Engineer: How does a binder cover exposed hydrophobic side chains while also satisfying the acidic groups around them? That is the problem at this site on ribosomal silencing factor RsfS from Coriobacteriales.

The target sequence is: MPATPLELARIAATAADERKASDIVLLDLSSVSDVCDYFLVCSASSKPQVDAVVDHIEEKLQANCHAKPLSVEGKAAGSWVLLDFGPLVVHVFKPETRDFYRLERLWGDAPRLTLGLEGEAAGGDSAGLGATGE

The starting minibinder, 71 residues long, is: RSRFREAREEIIRELVASGVAKDEDEAIELYEEYNLAGLATYAVYYQEKGIDFTVEELFYEHKEIEEALRQ

Analyst: The binder meets the site mainly with its first, third and fourth helices. Every structure and binding effect here is computed; none is measured. Each trial mutates the current lead, the best binder so far, and only improvements carry forward.

Engineer: Would ordering R5E/E10Y give me a better binder than I have now?

Analyst: Yes, it is predicted to bind better and becomes the current lead. In helix 1, E5 rests against target L70, which R5 only grazes, though it also brings negative charge near target D84. Binder R3 gains a salt bridge to target D34 and packing with target V35, which may outweigh that repulsion. Position 10 has no steady contact either way.

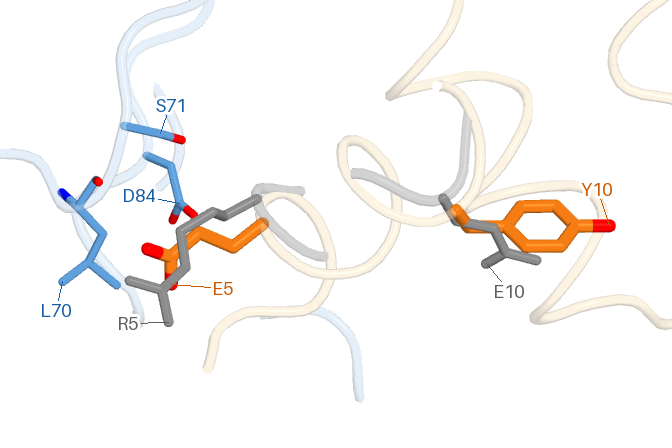
R5E/E10Y with target L70, S71 and D84, showing old side chains in gray, new ones in orange and target residues in blue. Only one of the repeated predictions is pictured each time, with dashes for its possible hydrogen bonds; the text counts only contacts that most of the models share.

Engineer: I'm tempted to drop E48Q/E66L from the panel. Would I miss a better binder?

Analyst: No, drop it; predicted binding declines sharply. In the current lead, E48 in helix 3 hydrogen-bonds to target S33, W107 and the D34 backbone, while E66 in helix 4 bonds to target Y101. The mutant cannot be placed reliably on the target, so its contacts offer no explanation.

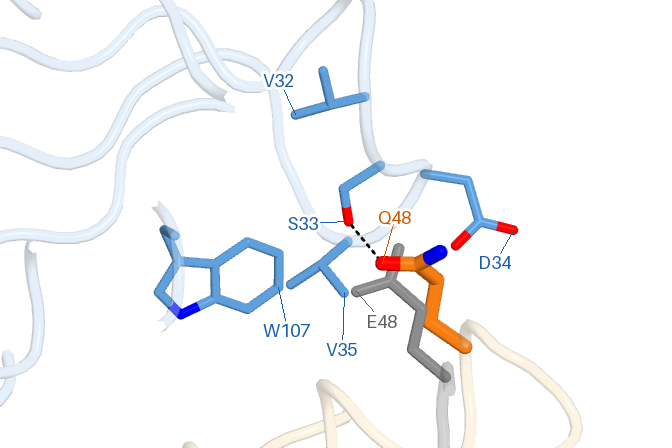
E48Q with target S33, D34 and W107.

Engineer: Should I expect F4V/Y45L to leave binding intact, or change it?

Analyst: Expect a change for the worse. F4 in helix 1 sits among target V35, F39, L82 and V89; the smaller valine reaches only target L82 and D84. In helix 3, L45 keeps target W107 but trades L106 for F39. The binder shifts, and its R8 and Y31 lose target E73. Both rings may help seat it.

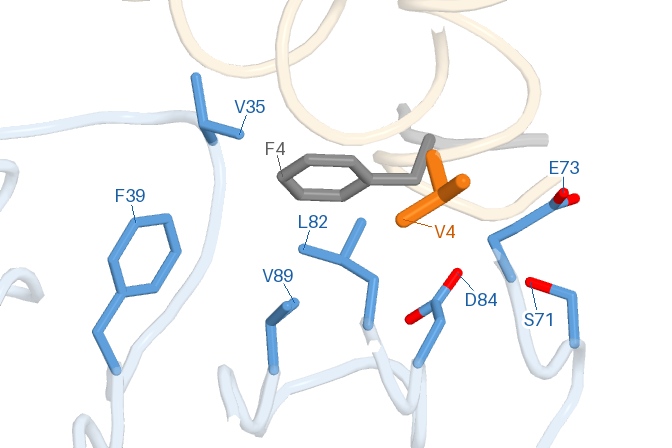
F4V with target V35, F39, L82 and V89.

Engineer: Would E5W/A37S/Y45W give me a better binder?

Analyst: No, a far worse one, by prediction. W5 loses target L70. At the start of helix 3, S37 exchanges alanine's contact with target L82 for hydrogen bonds to the target backbone at E73 and W80, and W45 adds one at target L106. Those bonds apparently cannot offset the losses, which include the links from binder R3 and E48 to target D34.

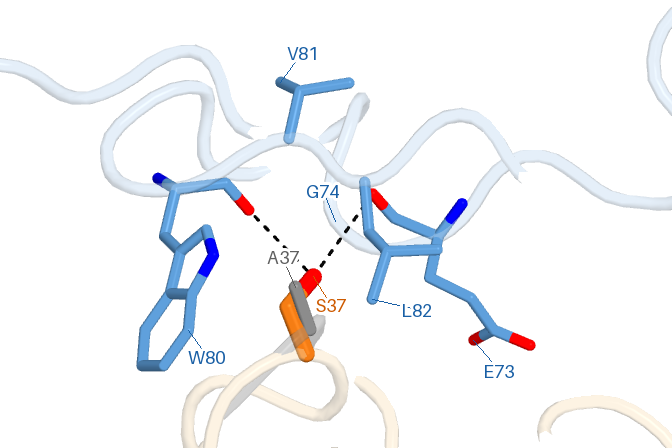
A37S with target E73, W80 and L82.

Engineer: If I drop A37S/E66H, am I missing an improvement?

Analyst: No, drop it; modelled binding declines. S37 keeps target L82 and adds E73, but H66 gives up glutamate's hydrogen bond to target Y101, and binder R3 loses its salt bridge. The lost polar links are a plausible cause.

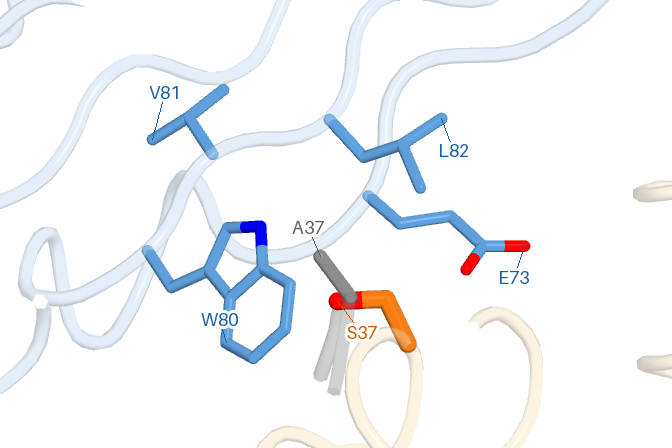
A37S beside target E73 and L82.

Engineer: Does Y42E/L69A preserve binding, or change it?

Analyst: It changes predicted binding for the worse. Y42 in helix 3 lies against target Y101 and L106 and bonds to the Y101 backbone; glutamate merely brushes L106. In helix 4, A69 touches target F100 in place of leucine's E96 and T97. A charge probably suits the hydrophobic patch poorly, though the shorter side chain at 69 may also cost something.

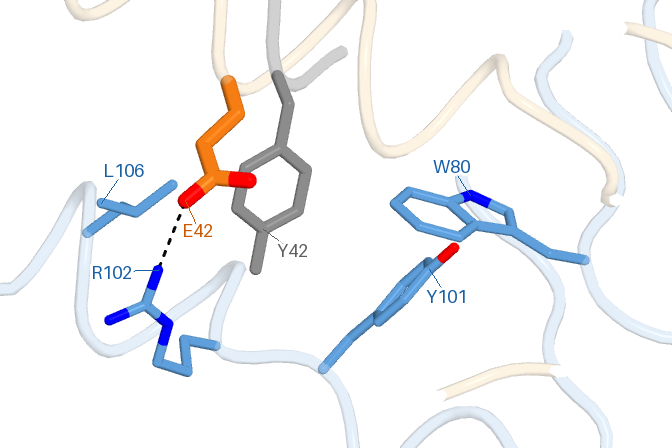
Y42E with target W80, Y101 and L106.

Engineer: Would ordering S2N/Y42I get me a stronger binder?

Analyst: No, it is predicted to be weaker. S2, just before helix 1, hydrogen-bonds to target D84, whereas asparagine only skims target L70. I42 keeps its packing with target Y101 but loses the backbone bond and target L106. Hydrophobicity alone may not suffice there without a ring's reach.

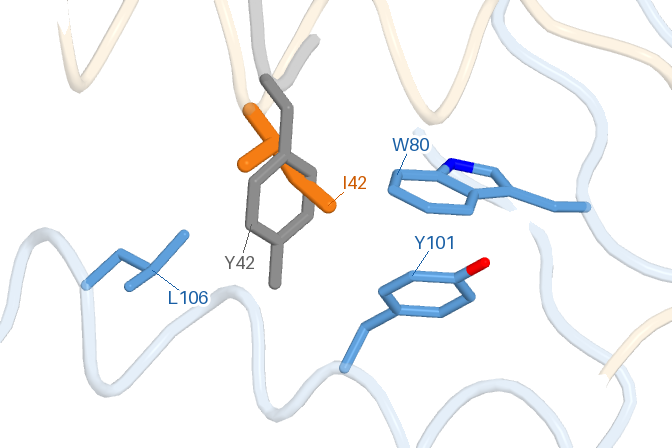
Y42I with target W80, Y101 and L106.

Engineer: Would leaving out R8Y/A37Y cost me a better binder?

Analyst: No, leave it out; computed binding falls steeply. R8 in helix 1 forms a salt bridge with target E73, and tyrosine offers no lasting contact in its place. Y37 leaves target L82 for E73, G74 and W80, while binder T41 and E48 lose target W107. Its bulk may disturb the seating of helix 3.

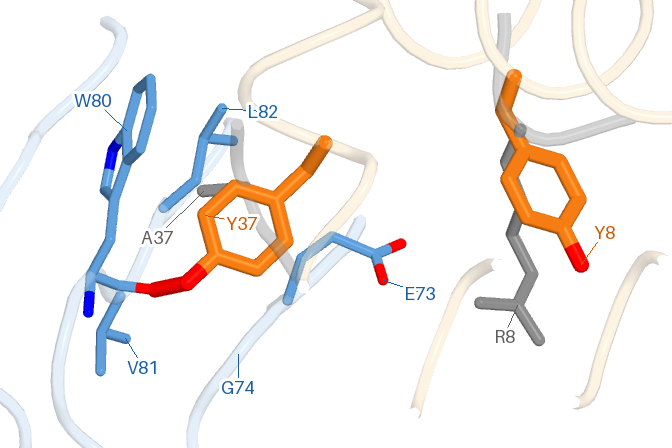
R8Y/A37Y with target E73, G74, W80 and L82.

Engineer: Should I expect L36G/Y42F/V44L to leave binding as it is?

Analyst: Expect a large change for the better; this becomes the current lead. All three sit in helix 3. F42 gives up tyrosine's backbone hydrogen bond but packs against target W80 as well as Y101 and L106. L44 touches target V35, as valine does, and position 36 makes no steady contact either way, though neighbouring N35 gains a hydrogen bond to target Y101. A plain ring may fit this aromatic patch better, but the trial isolates no single mutation.

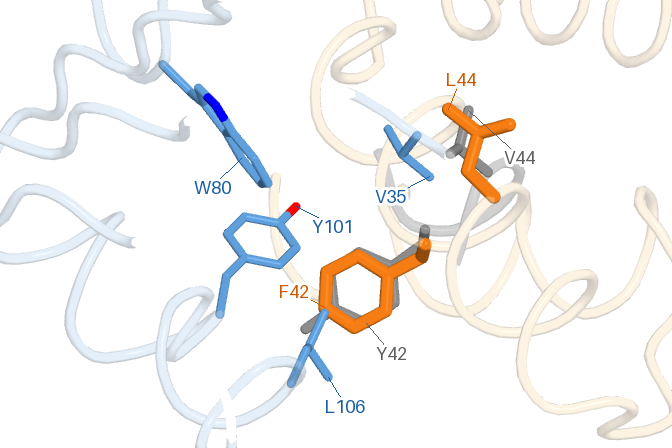
Y42F/V44L with target V35, W80, Y101 and L106.

Engineer: Would F4W/E66M improve on what I have now?

Analyst: No, it is predicted to bind far worse. W4 retains phenylalanine's partners and adds target D84, but binder L44 loses target V35, possibly through crowding. M66 only brushes target S79 and Y101, without glutamate's hydrogen bond. Either mutation could be responsible.

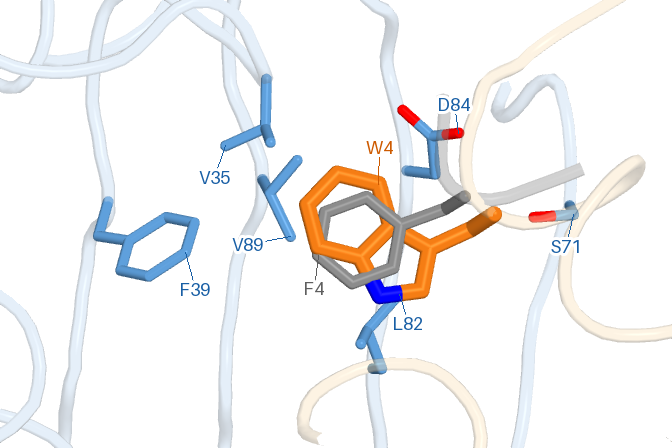
F4W with target V35, F39, L82, D84 and V89.

Engineer: I'm tempted to skip S2H/R3N/N35I. Would I miss a better binder?

Analyst: No, skip it; modelled binding drops greatly. H2 loses the hydrogen bond to target D84, and N3 loses arginine's packing with target V35. In the loop before helix 3, N35 touches target W80 and bonds to Y101; isoleucine, with no polar group, hardly reaches Y101. A new salt bridge from binder R1 to target D37 apparently cannot compensate.

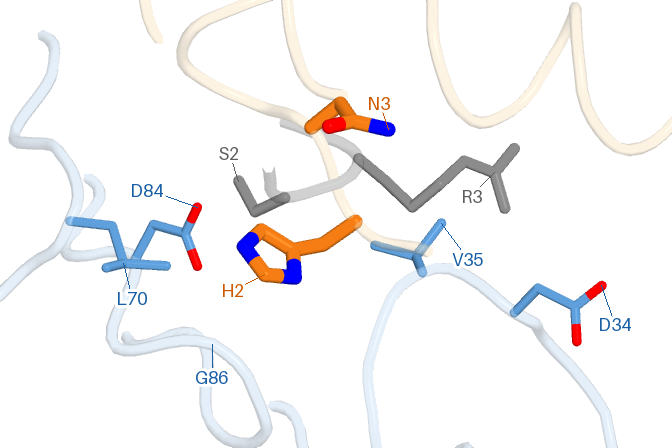
S2H/R3N with target D34, V35 and D84.

Engineer: Will E48H/L69I leave binding intact, or alter it?

Analyst: Alter it for the worse, in the predictions. H48 rests against target S33 and W107 but makes none of glutamate's hydrogen bonds. I69 keeps target T97 and F100 while losing E96. Binder K49 gains a salt bridge to target D109, which seems too little in return.

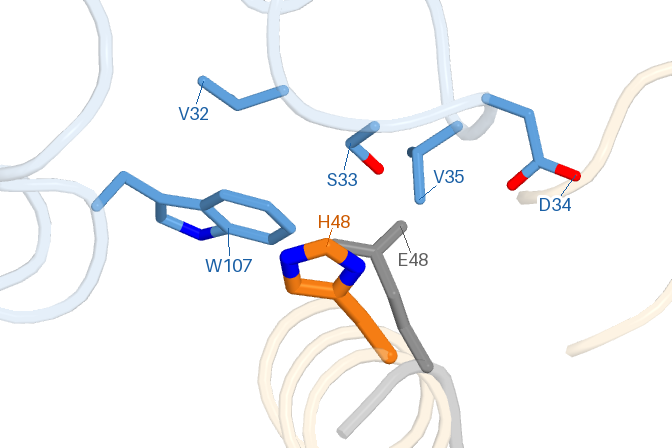
E48H with target S33, D34 and W107.

Engineer: Would ordering Y31Q/Y45L give me a better binder?

Analyst: No, expect a worse one. Y31 in helix 2 both touches and hydrogen-bonds to target E73; glutamine does neither. L45 still meets target L106 and W107, though perhaps less fully than a flat ring. Binder E66 also loses its bond to target Y101.

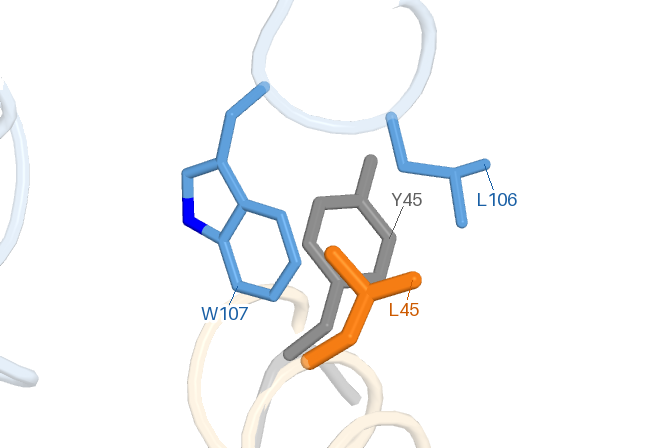
Y45L with target L106 and W107.

Engineer: Does dropping R8E/E48N mean missing an improvement?

Analyst: No, drop it; predicted binding is much weaker. E8 turns the salt bridge with target E73 into a meeting of like charges. The shorter N48 still touches target S33 but loses glutamate's hydrogen bonds. Both changes probably hurt.

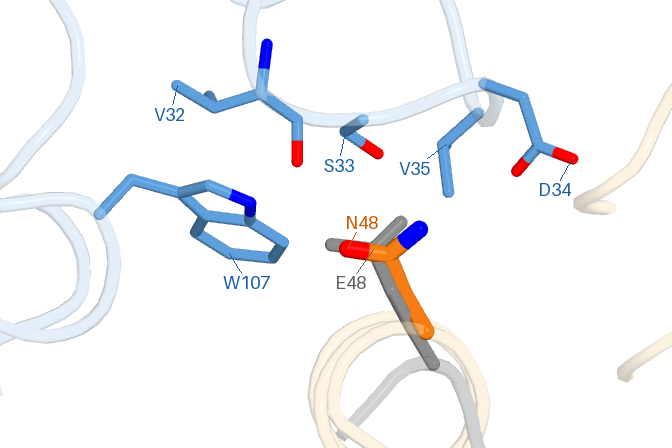
E48N with target S33, D34 and W107.

Engineer: Should I expect E5Q/L44V/E48F to preserve binding, or change it?

Analyst: Expect a change for the worse. Q5 removes the like charge near target D84 and touches target L70, while V44 keeps target V35. F48 lies against target S33 and W107, but its ring cannot replace glutamate's hydrogen bonds, a loss that likely outweighs any relief of repulsion.

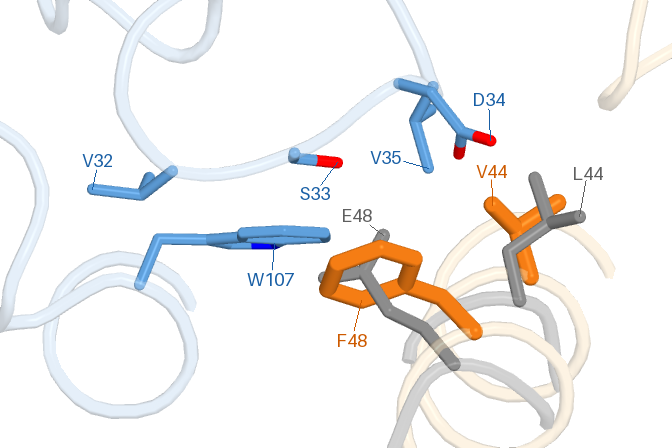
L44V/E48F with target S33, V35 and W107.

Engineer: Would E48Q/L69I bind better than the current lead?

Analyst: No, worse, as modelled. Q48 keeps the bonds to target S33 and W107, but its backbone partner switches from target D34 to V32. I69 again loses target E96. With so much preserved, the contacts do not clearly explain the decline.

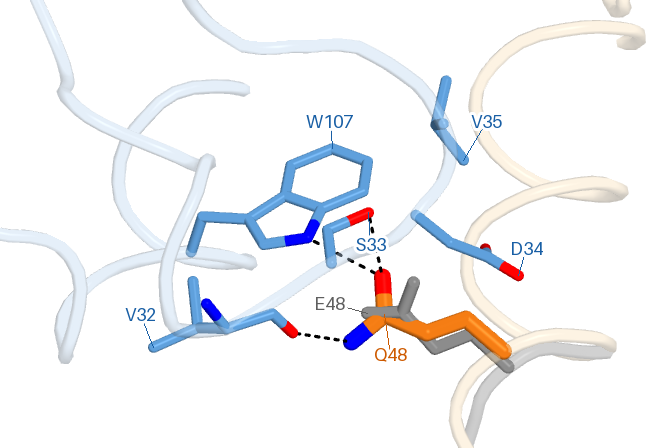
E48Q with target V32, S33, D34 and W107.

Engineer: If I cut R3H/E66L from the panel, do I lose a better binder?

Analyst: No, cut it; computed binding declines. H3 keeps target V35 and adds a bond to the target D34 backbone. L66 scarcely contacts target Y101 and cannot hydrogen-bond through its side chain, making it the likelier cause.

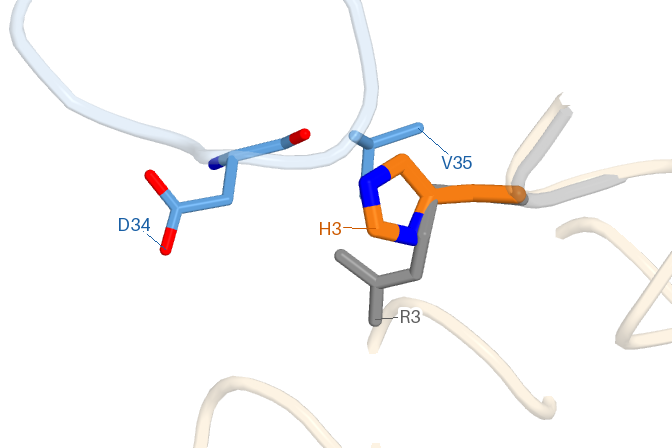
R3H with target D34 and V35.

Engineer: Does H62F/A68E leave binding intact, or change it?

Analyst: It changes predicted binding for the better and becomes the current lead. Both lie in helix 4. F62 meets target Y101 as histidine does, but with a less polar ring. E68 reaches target F100, which alanine does not, perhaps using the hydrocarbon part of its side chain. Either could improve coverage of these aromatics.

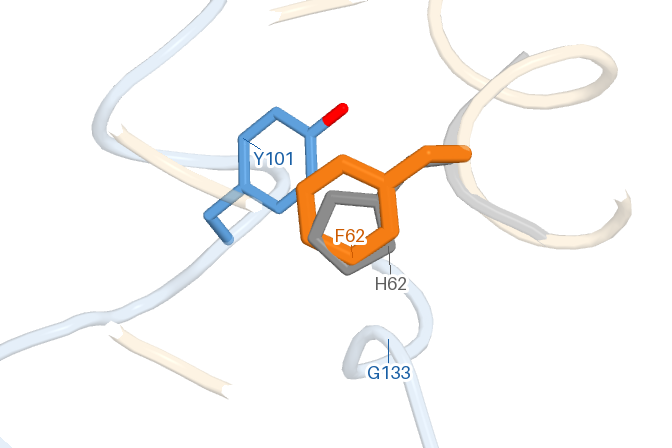
H62F with target Y101.

Engineer: Would ordering A37S/L58K give me a better binder?

Analyst: No, it is predicted to be about equivalent, so the current lead stays. S37 keeps target L82 and trades W80 for E73. Position 58, in helix 4, has no steady contact as leucine or lysine. Serine seems tolerable here, so its earlier poor showings may reflect the accompanying mutations or a different background.

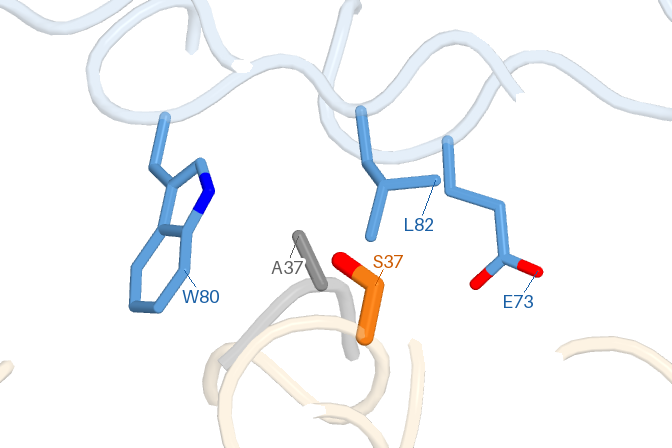
A37S with target E73, W80 and L82.

Engineer: Which design comes out best overall?

Analyst: The one carrying R5E/E10Y/L36G/Y42F/V44L/H62F/A68E. It is predicted to bind far better than the start, with a confidently modelled interface.

Its sequence is: RSRFEEAREYIIRELVASGVAKDEDEAIELYEEYNGAGLATFALYYQEKGIDFTVEELFYEFKEIEEELRQ

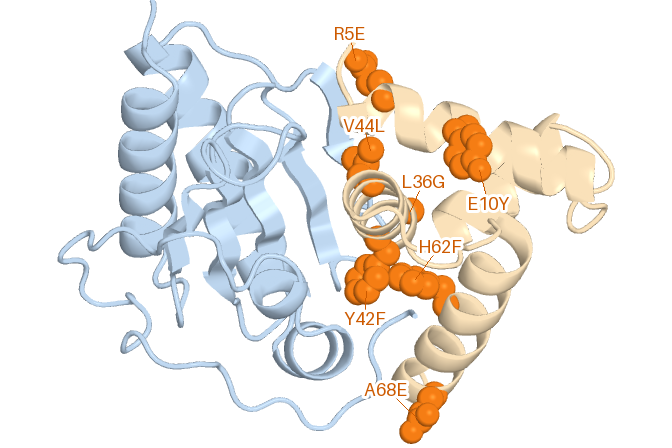
The whole final complex, with the target pale blue, the binder pale orange and side chains that differ from the start as orange spheres.

Engineer: What does this target want from a binder?

Analyst: The predictions favor a hydrophobic core edged by specific polar contacts, though the mutations come in groups, so each preference is an inference. In the core, they favor F4 against target V35, F39, L82 and V89; F42 against target W80, Y101 and L106; and Y45 against target L106 and W107. L44 covers target V35, while F62, E68 and L69 cover the stretch around target F100 and Y101. Position 37 seems best kept small.

At the edges, they favor S2 bonding to target D84, R8 and Y31 engaging target E73, and N35 and E66 bonding to target Y101. Glutamate at 48 ties together target S33, D34 and W107, and every trial replacing it lowers predicted binding.

They argue against swapping those polar groups for hydrophobic ones, placing negative charge opposite target E73, removing the rings at binder 4, 42 or 45, and adding much bulk at 4 or 37.